# Recognition of an Acidobacteriota ferredoxin by a minibinder

The target was a ferredoxin from Acidobacteriota.

Target sequence: MPGAFRFAGVMALVRVAAAADLGADSVLEVLVGDTPYAICNVGGKITALYGICPHRGGPLGQGAIAGQNVLCPWHAWEWNCATGVNDMDPSKKVAVCDLKIEGGEILLSLPD

Starting minibinder: NPPEDDDAELRIEELERQLKRLERILREVRERAKAKGGGKRDLEILMKIYDRIKRKYERLKRSQ

Structure prediction before any mutation:
Amino acid sequence: MPGAFRFAGVMALVRVAAAADLGADSVLEVLVGDTPYAICNVGGKITALYGICPHRGGPLGQGAIAGQNVLCPWHAWEWNCATGVNDMDPSKKVAVCDLKIEGGEILLSLPD
Amino acid sequence: NPPEDDDAELRIEELERQLKRLERILREVRERAKAKGGGKRDLEILMKIYDRIKRKYERLKRSQ
């Protein structure tokens, strides 16, 4: 294995919530350090988005689920929970964060 | 809470579109709550957003 010490962008799994605490059609704000994330459950499918709304910086994880989208509580802009794409303008996107469910726990895959 | 002077939300036509979308979403969430229970937190959040945008809309409409 070529030098492991040469990888600068190692990803780490960070436990952020129990899956059981995130009901269907719900969104939860979690913090990793000072960085917010929006953990979405749409019909049992759990996804994660960067938690700052691209429109004006509103807290996506404090919003609500509308269909397949999380709705920002500031100005009601909607972002697809799986793709991060804006409902009205497909050129606008919030970053999607990879995650795993292990043993009933939600783990975000984030840069170390 | 959003900034008080958010210029992106000052146009009447945009506020009308937002209000219509929120009315649709409120109906959907109420129906989901009837079918599955729950939804109280989401309805409270959505109504708060709706009321805030409605107040902006009414203020702007009076200034025309």
């Amino acid at each position: 294995m070529p030098g492991a010490f040469r990888f600068a962008g190692v990803m780490a799994l960070v436990r952020v919530a129990a899956a059981a605490d995130l009901g269907a059609d719900s969104v939860l704000e979690v913090l990793v350090g000072d960085t917010p994330y929006a953990i979405c459950n749409v019909g049992g499918k759990i996804t994660a988005l960067y938690g700052i709304c691209p429109h004006r910086g509103g807290p996506l994880g404090q919003g609500a689920i509308a269909g397949q989208n999380v709705l920002c509580p500031w100005h009601a802009w909607e972002w697809n929970c799986a793709t991060g794409v804006n409902d009205m303008d497909p050129s606008k996107k919030v970053a999607v964060c990879d995650l795993k469910i292990e043993g009933g726990e939600i783990l975000l895959s984030l840069p170390d | 809470n959003p900034p008080e002077d958010d210029d992106a939300e000052l146009r009447i036509e945009e506020l009308e579109r937002q209000l219509k979308r929120l009315e649709r979403i409120l109906r959907e969430v109420r129906e989901r709550a009837k079918a599955k229970g729950g939804g109280k937190r989401d309805l409270e959040i959505l109504m708060k957003i709706y009321d805030r945008i409605k107040r902006k809309y009414e203020r702007l409409k009076r200034s025309q």

All structures and binding effects described here were computed rather than measured, and they could be mistaken.

## The target's P73 to A76 segment and the outer contacts

With I49V, the first candidate, the binder's predicted hold on the target tightened. In helix 3, I49 had rested against target P73, and the valine lay against both P73 and A76. Losing a methyl group may have let the helix sit closer to this nonpolar surface. Elsewhere, binder D6 traded its salt bridge with target R56 for a backbone hydrogen bond, and binder R21 lost its bond to the backbone of target A76. This candidate became the baseline.

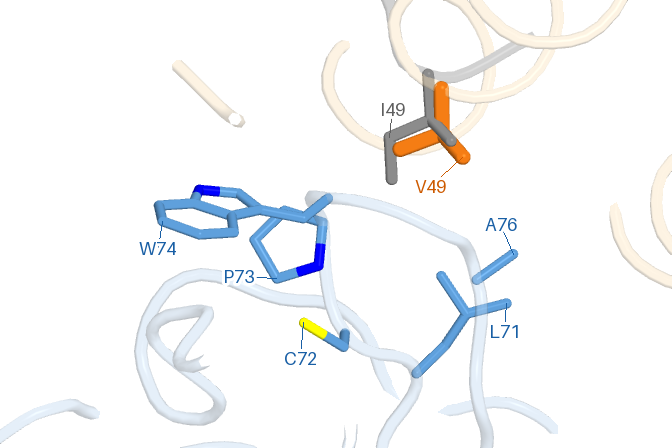
I49V beside target P73 and A76, with the old side chain in gray, the new one in orange and target residues in blue. Throughout, dashed lines are the polar contacts of just the one model drawn; the text counts only contacts that most of the models share.

Q18A probably impaired binding, according to the model. The glutamine, in helix 2, had hydrogen-bonded to the backbone of target H75, whereas alanine made no lasting contact. Binder I53 came to lie against H75, but binder V49 lost touch with target A76. Alanine may have been too small to support this edge of the interface, and the baseline kept Q18.

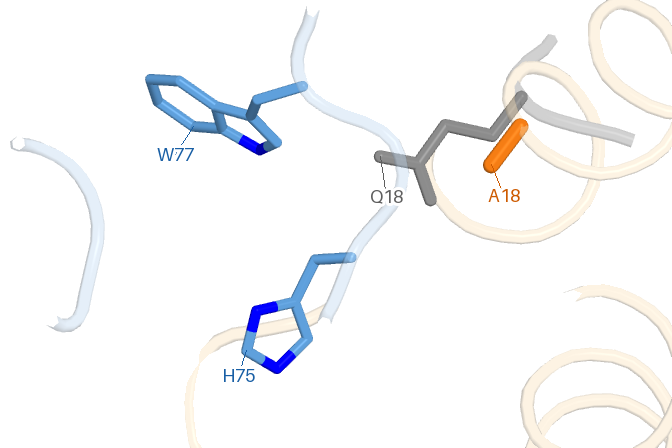
Q18A near target H75 and W77.

Once P2M/R41P was introduced, the candidate became a far weaker binder in prediction. P2, in the binder's N-terminal loop, had leaned on target W74, and R41, in helix 3, had hydrogen-bonded to the backbone of target G63. The new complex could not be placed reliably. Proline cannot reproduce arginine's bond and may have disturbed the helix, but the two effects were not separated. Neither change was kept.

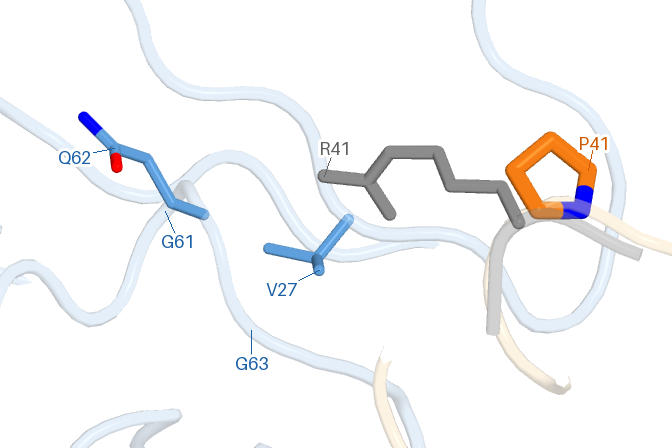
R41P near target Q62 and G63.

R32L/K36Y, in helix 2, was predicted to disfavor binding strongly. R32 had lain against target D25 and K36 had formed a salt bridge with it, while the variant had no dependable binding geometry. Removing both positive charges beside an aspartate was a plausible cause, though neither change could be blamed alone. The baseline stood.

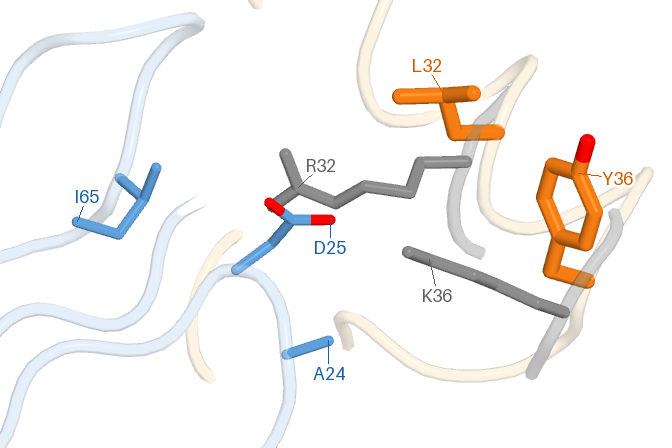
R32L/K36Y near target A24, D25 and I65.

In the D6Y/D7Q variant, predicted recognition of the target was much poorer. In helix 1, D6 had hydrogen-bonded to target R56 and H75, and D7 had only grazed R56. Neither replacement held a contact. The bulk of tyrosine, or the loss of both acids near an arginine, may have unseated this end of the binder. The pair was discarded.

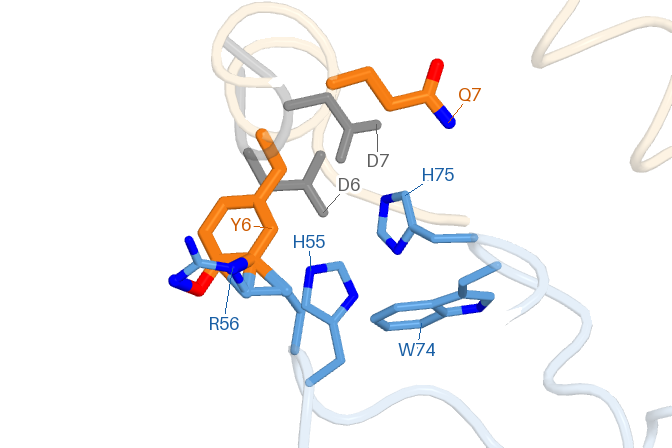
D6Y/D7Q near target R56, W74 and H75.

## The strand around target A64

With I45V, the modelled hold on the target grew tighter. I45, in helix 3, had covered target G63, and valine reached P73 as well. Binder R41 also gained a hydrogen bond to the backbone of target Q62. Glycine offers no side chain to pack against, so a shorter residue probably allowed a closer approach, much as at position 49 one turn away. I45V joined the baseline.

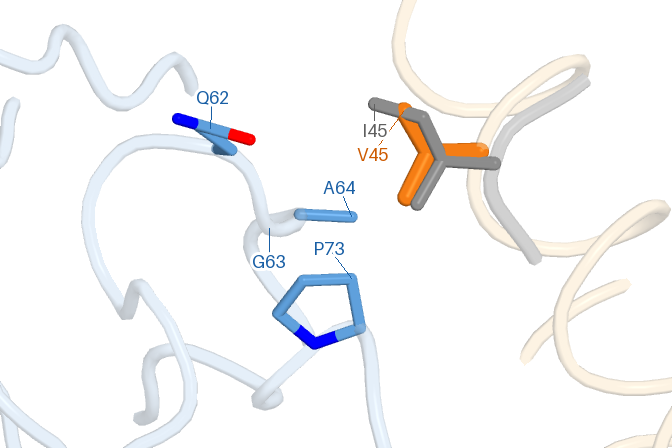
I45V beside target G63, A64 and P73.

Q18I/D42S probably improved binding in the model. Isoleucine gave up the hydrogen bond from Q18 to target H75 and only brushed H75 and A76. In helix 3, serine preserved the contacts of D42 with target A64 and the I65 backbone, and added a bond to the backbone of target D25.

The binder also shifted. Its G39 formed a backbone-to-backbone hydrogen bond with target A24, V45 reached target A64, and R21 regained the target's A76 backbone, while R41 let go of target Q62 and G63. A small neutral hydroxyl plausibly suited the neighborhood of D25 better than another acid, but neither change was tested alone. Both entered the baseline.

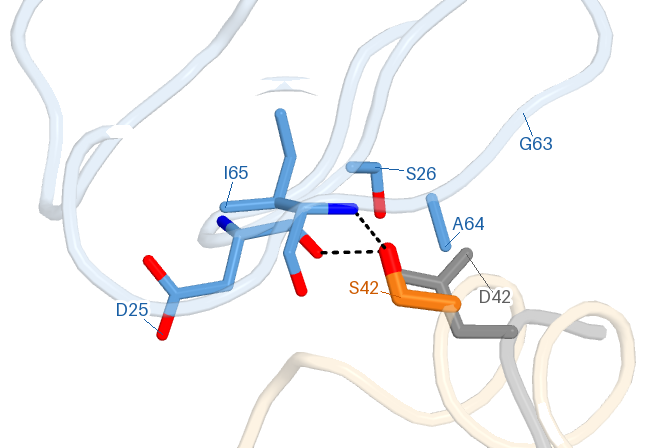
D42S beside target D25, A64 and I65.

## The binder's outer surface and the target's L71 patch

Once A8R/S63A was introduced, the binder was predicted to be neither appreciably tighter nor weaker. Position 8, in helix 1, and position 63, at the end of helix 3, made no sustained contact with the target before or after. Binder P3 slipped off target W74 at no evident cost. The baseline was retained.

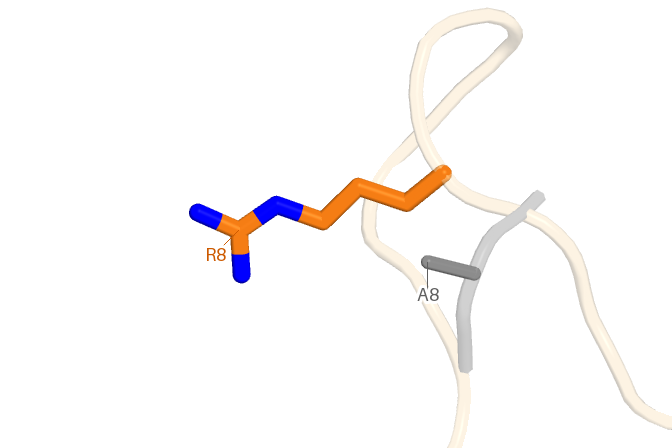
A8R, with the old binder laid onto the new pose and no target residue close enough to be drawn.

E23R, in helix 2, had an essentially neutral influence on predicted binding. Neither glutamate nor arginine engaged the target, which probably explains why even a charge reversal went unnoticed. It was not carried forward.

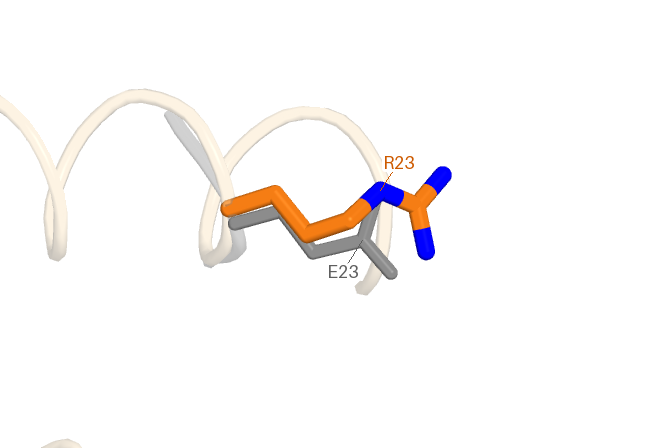
E23R, with no target residue near enough to be drawn.

In the L46V variant, computed recognition was poorer. From helix 3, leucine had nestled against target A64 and L71, which valine hardly reached. Binder R21, R32 and G39 lost their bonds to target A76, D25 and A24, respectively. New contacts, from binder R21 to target D87 and from binder E28 to target A66 and G67, did not compensate. Although valine had suited positions 45 and 49, this patch apparently needed leucine's reach, and L46 stayed.

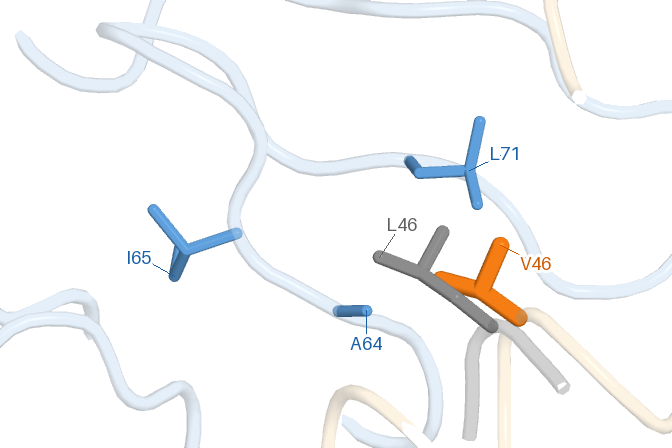
L46V beside target A64 and L71.

## The rim at target R56, W74 and H75

With I18V, the predicted hold on the target was about the same. Isoleucine had skimmed target H75 and A76, and valine skimmed only A76. The extra methyl group seemed to contribute little at so marginal a contact. The baseline kept I18.

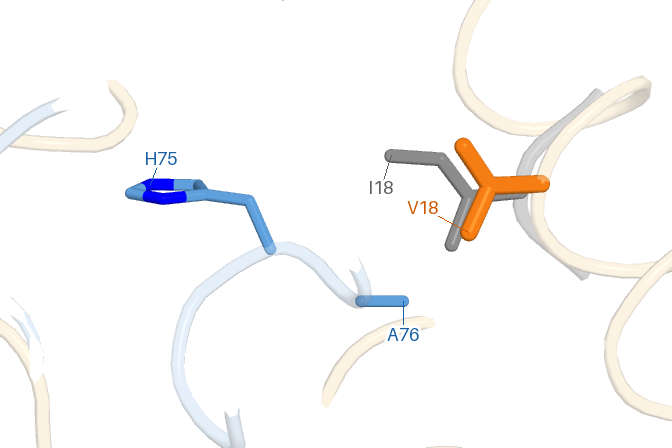
I18V near target H75 and A76.

R52Q probably made no difference to binding, as modelled. R52, in helix 3, had hydrogen-bonded to the backbone of target P73 and W74 and lain along W74, whereas glutamine made only a glancing contact with P73. The contacts did not explain why this loss was tolerated. R52 remained.

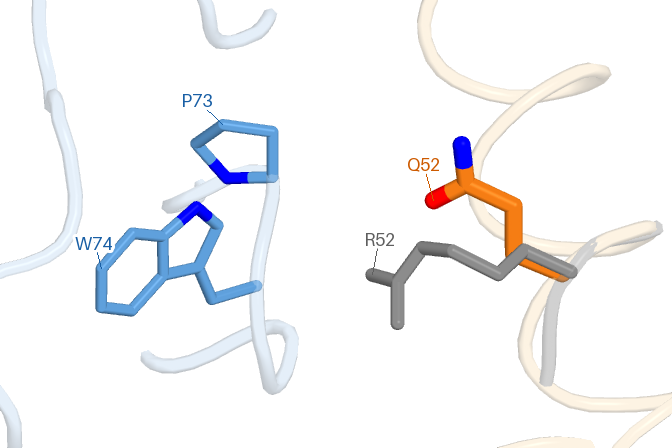
R52Q near target P73 and W74.

Once E9F was introduced, the binder's expected affinity stayed much as it was. E9, in helix 1, had formed a salt bridge with target R56, and phenylalanine found no partner. Exposed salt bridges often contribute little because water competes for both charges, and this may have been such a case. The change was not adopted.

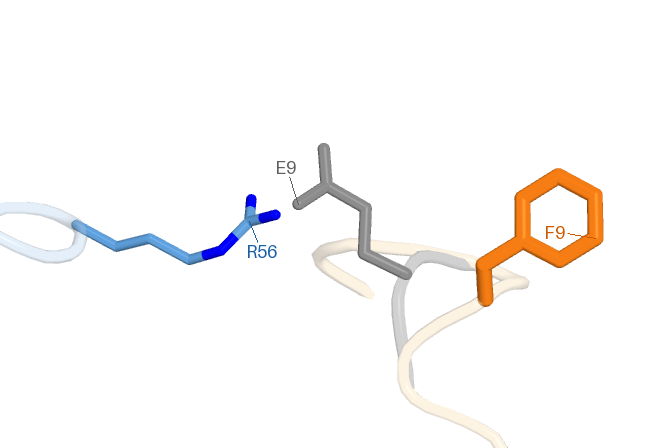
E9F near target R56.

D6A/R52W had no clear influence on predicted binding. Alanine lost the salt bridge that D6 had by then recovered with target R56, but it hydrogen-bonded through its backbone to R56 and H75 and touched W74. Tryptophan replaced the polar bonds of R52 with packing against target W74 and H75, and binder L10 also met H75. Gains may have offset losses. An acid at position 6 was thus dispensable in this pairing, but the baseline was left as it was.

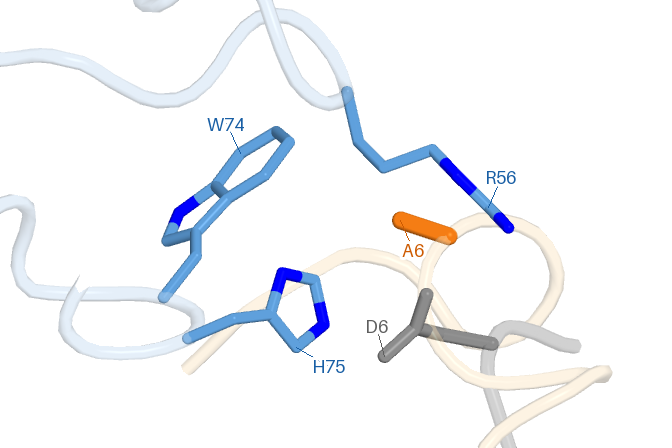
D6A beside target R56, W74 and H75.

## The target's acidic residues D25 and E78

In the S42K variant, modelled recognition was far poorer. Serine had bonded to the backbone of target D25 and I65 and sat against A64, while lysine scarcely met any of them. Binder R32 lost its packing against D25, and binder G39 lost its bond to target A24. Although a positive charge might seem to suit D25, the site apparently required a short side chain that fitted against the backbone. S42 was retained.

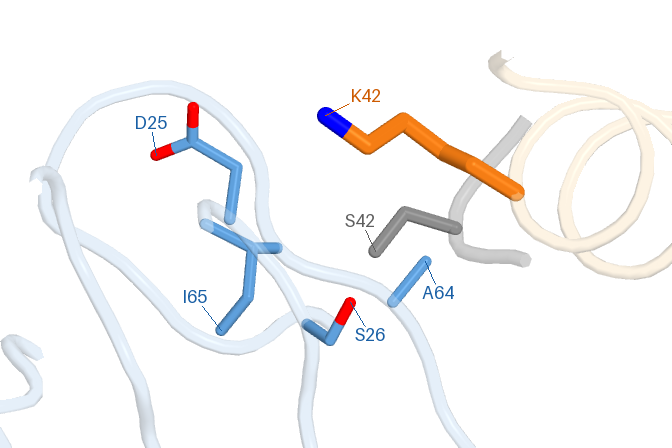
S42K near target D25, A64 and I65.

R21W, in helix 2, was predicted to loosen the binder's hold. Arginine had lain against target A76, bonded to its backbone and formed a salt bridge with target E78. Tryptophan touched and hydrogen-bonded to E78 but lost both the charge pairing and the A76 contacts. A new contact between binder V29 and target A66 evidently did not make up for them, and R21 was kept.

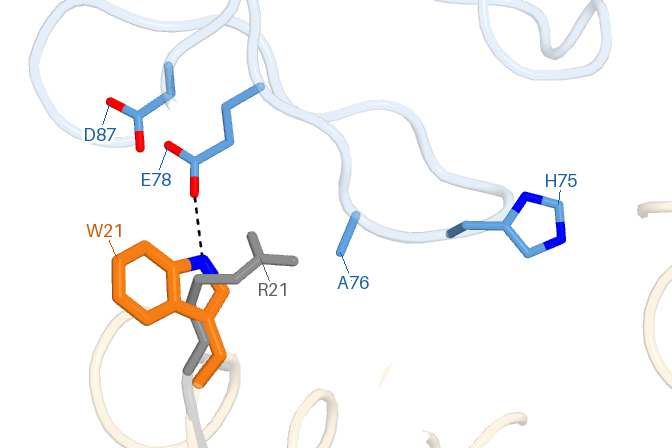
R21W beside target A76 and E78.

## The interface as a whole

The best design carried Q18I/D42S/I45V/I49V. It was predicted to bind far better than the starting design, with a confidently modelled interface.

Final minibinder: NPPEDDDAELRIEELERILKRLERILREVRERAKAKGGGKRSLEVLMKVYDRIKRKYERLKRSQ

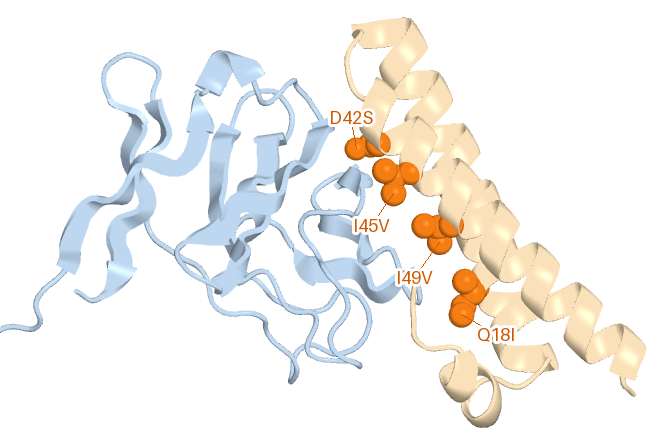
The final complex, with the target in pale blue, the binder in pale orange and the side chains that differ from the start as orange spheres.

The predictions favored a binder whose helix 3 lay close against target G63, A64, L71 and P73, with each side chain sized to its site. Valine was preferred to isoleucine at binder positions 45 and 49, but position 46 needed the longer leucine. Position 42 did best with serine, introduced alongside I18, which bonded to the target's backbone at D25 and I65.

On helix 2 of the binder, L22 and I25 covered target A76 and A66, although neither was varied. Flanking positive charges were favored, with R21 facing target E78 and the R32/K36 pair, tested only together, near target D25. Binder position 18 accepted isoleucine or valine about equally. The binder's polar contacts from E9 and R52 were replaceable, and changes at its positions 8, 23 and 63 offered nothing.

The predictions argued against lysine at binder position 42, valine at 46, alanine at 18 and tryptophan at 21. They also argued strongly against the pairs P2M/R41P, R32L/K36Y and D6Y/D7Q. Overall, they favored compact nonpolar side chains in the center, hydrogen bonds to the target's backbone beside them, and basic residues facing its acidic edges.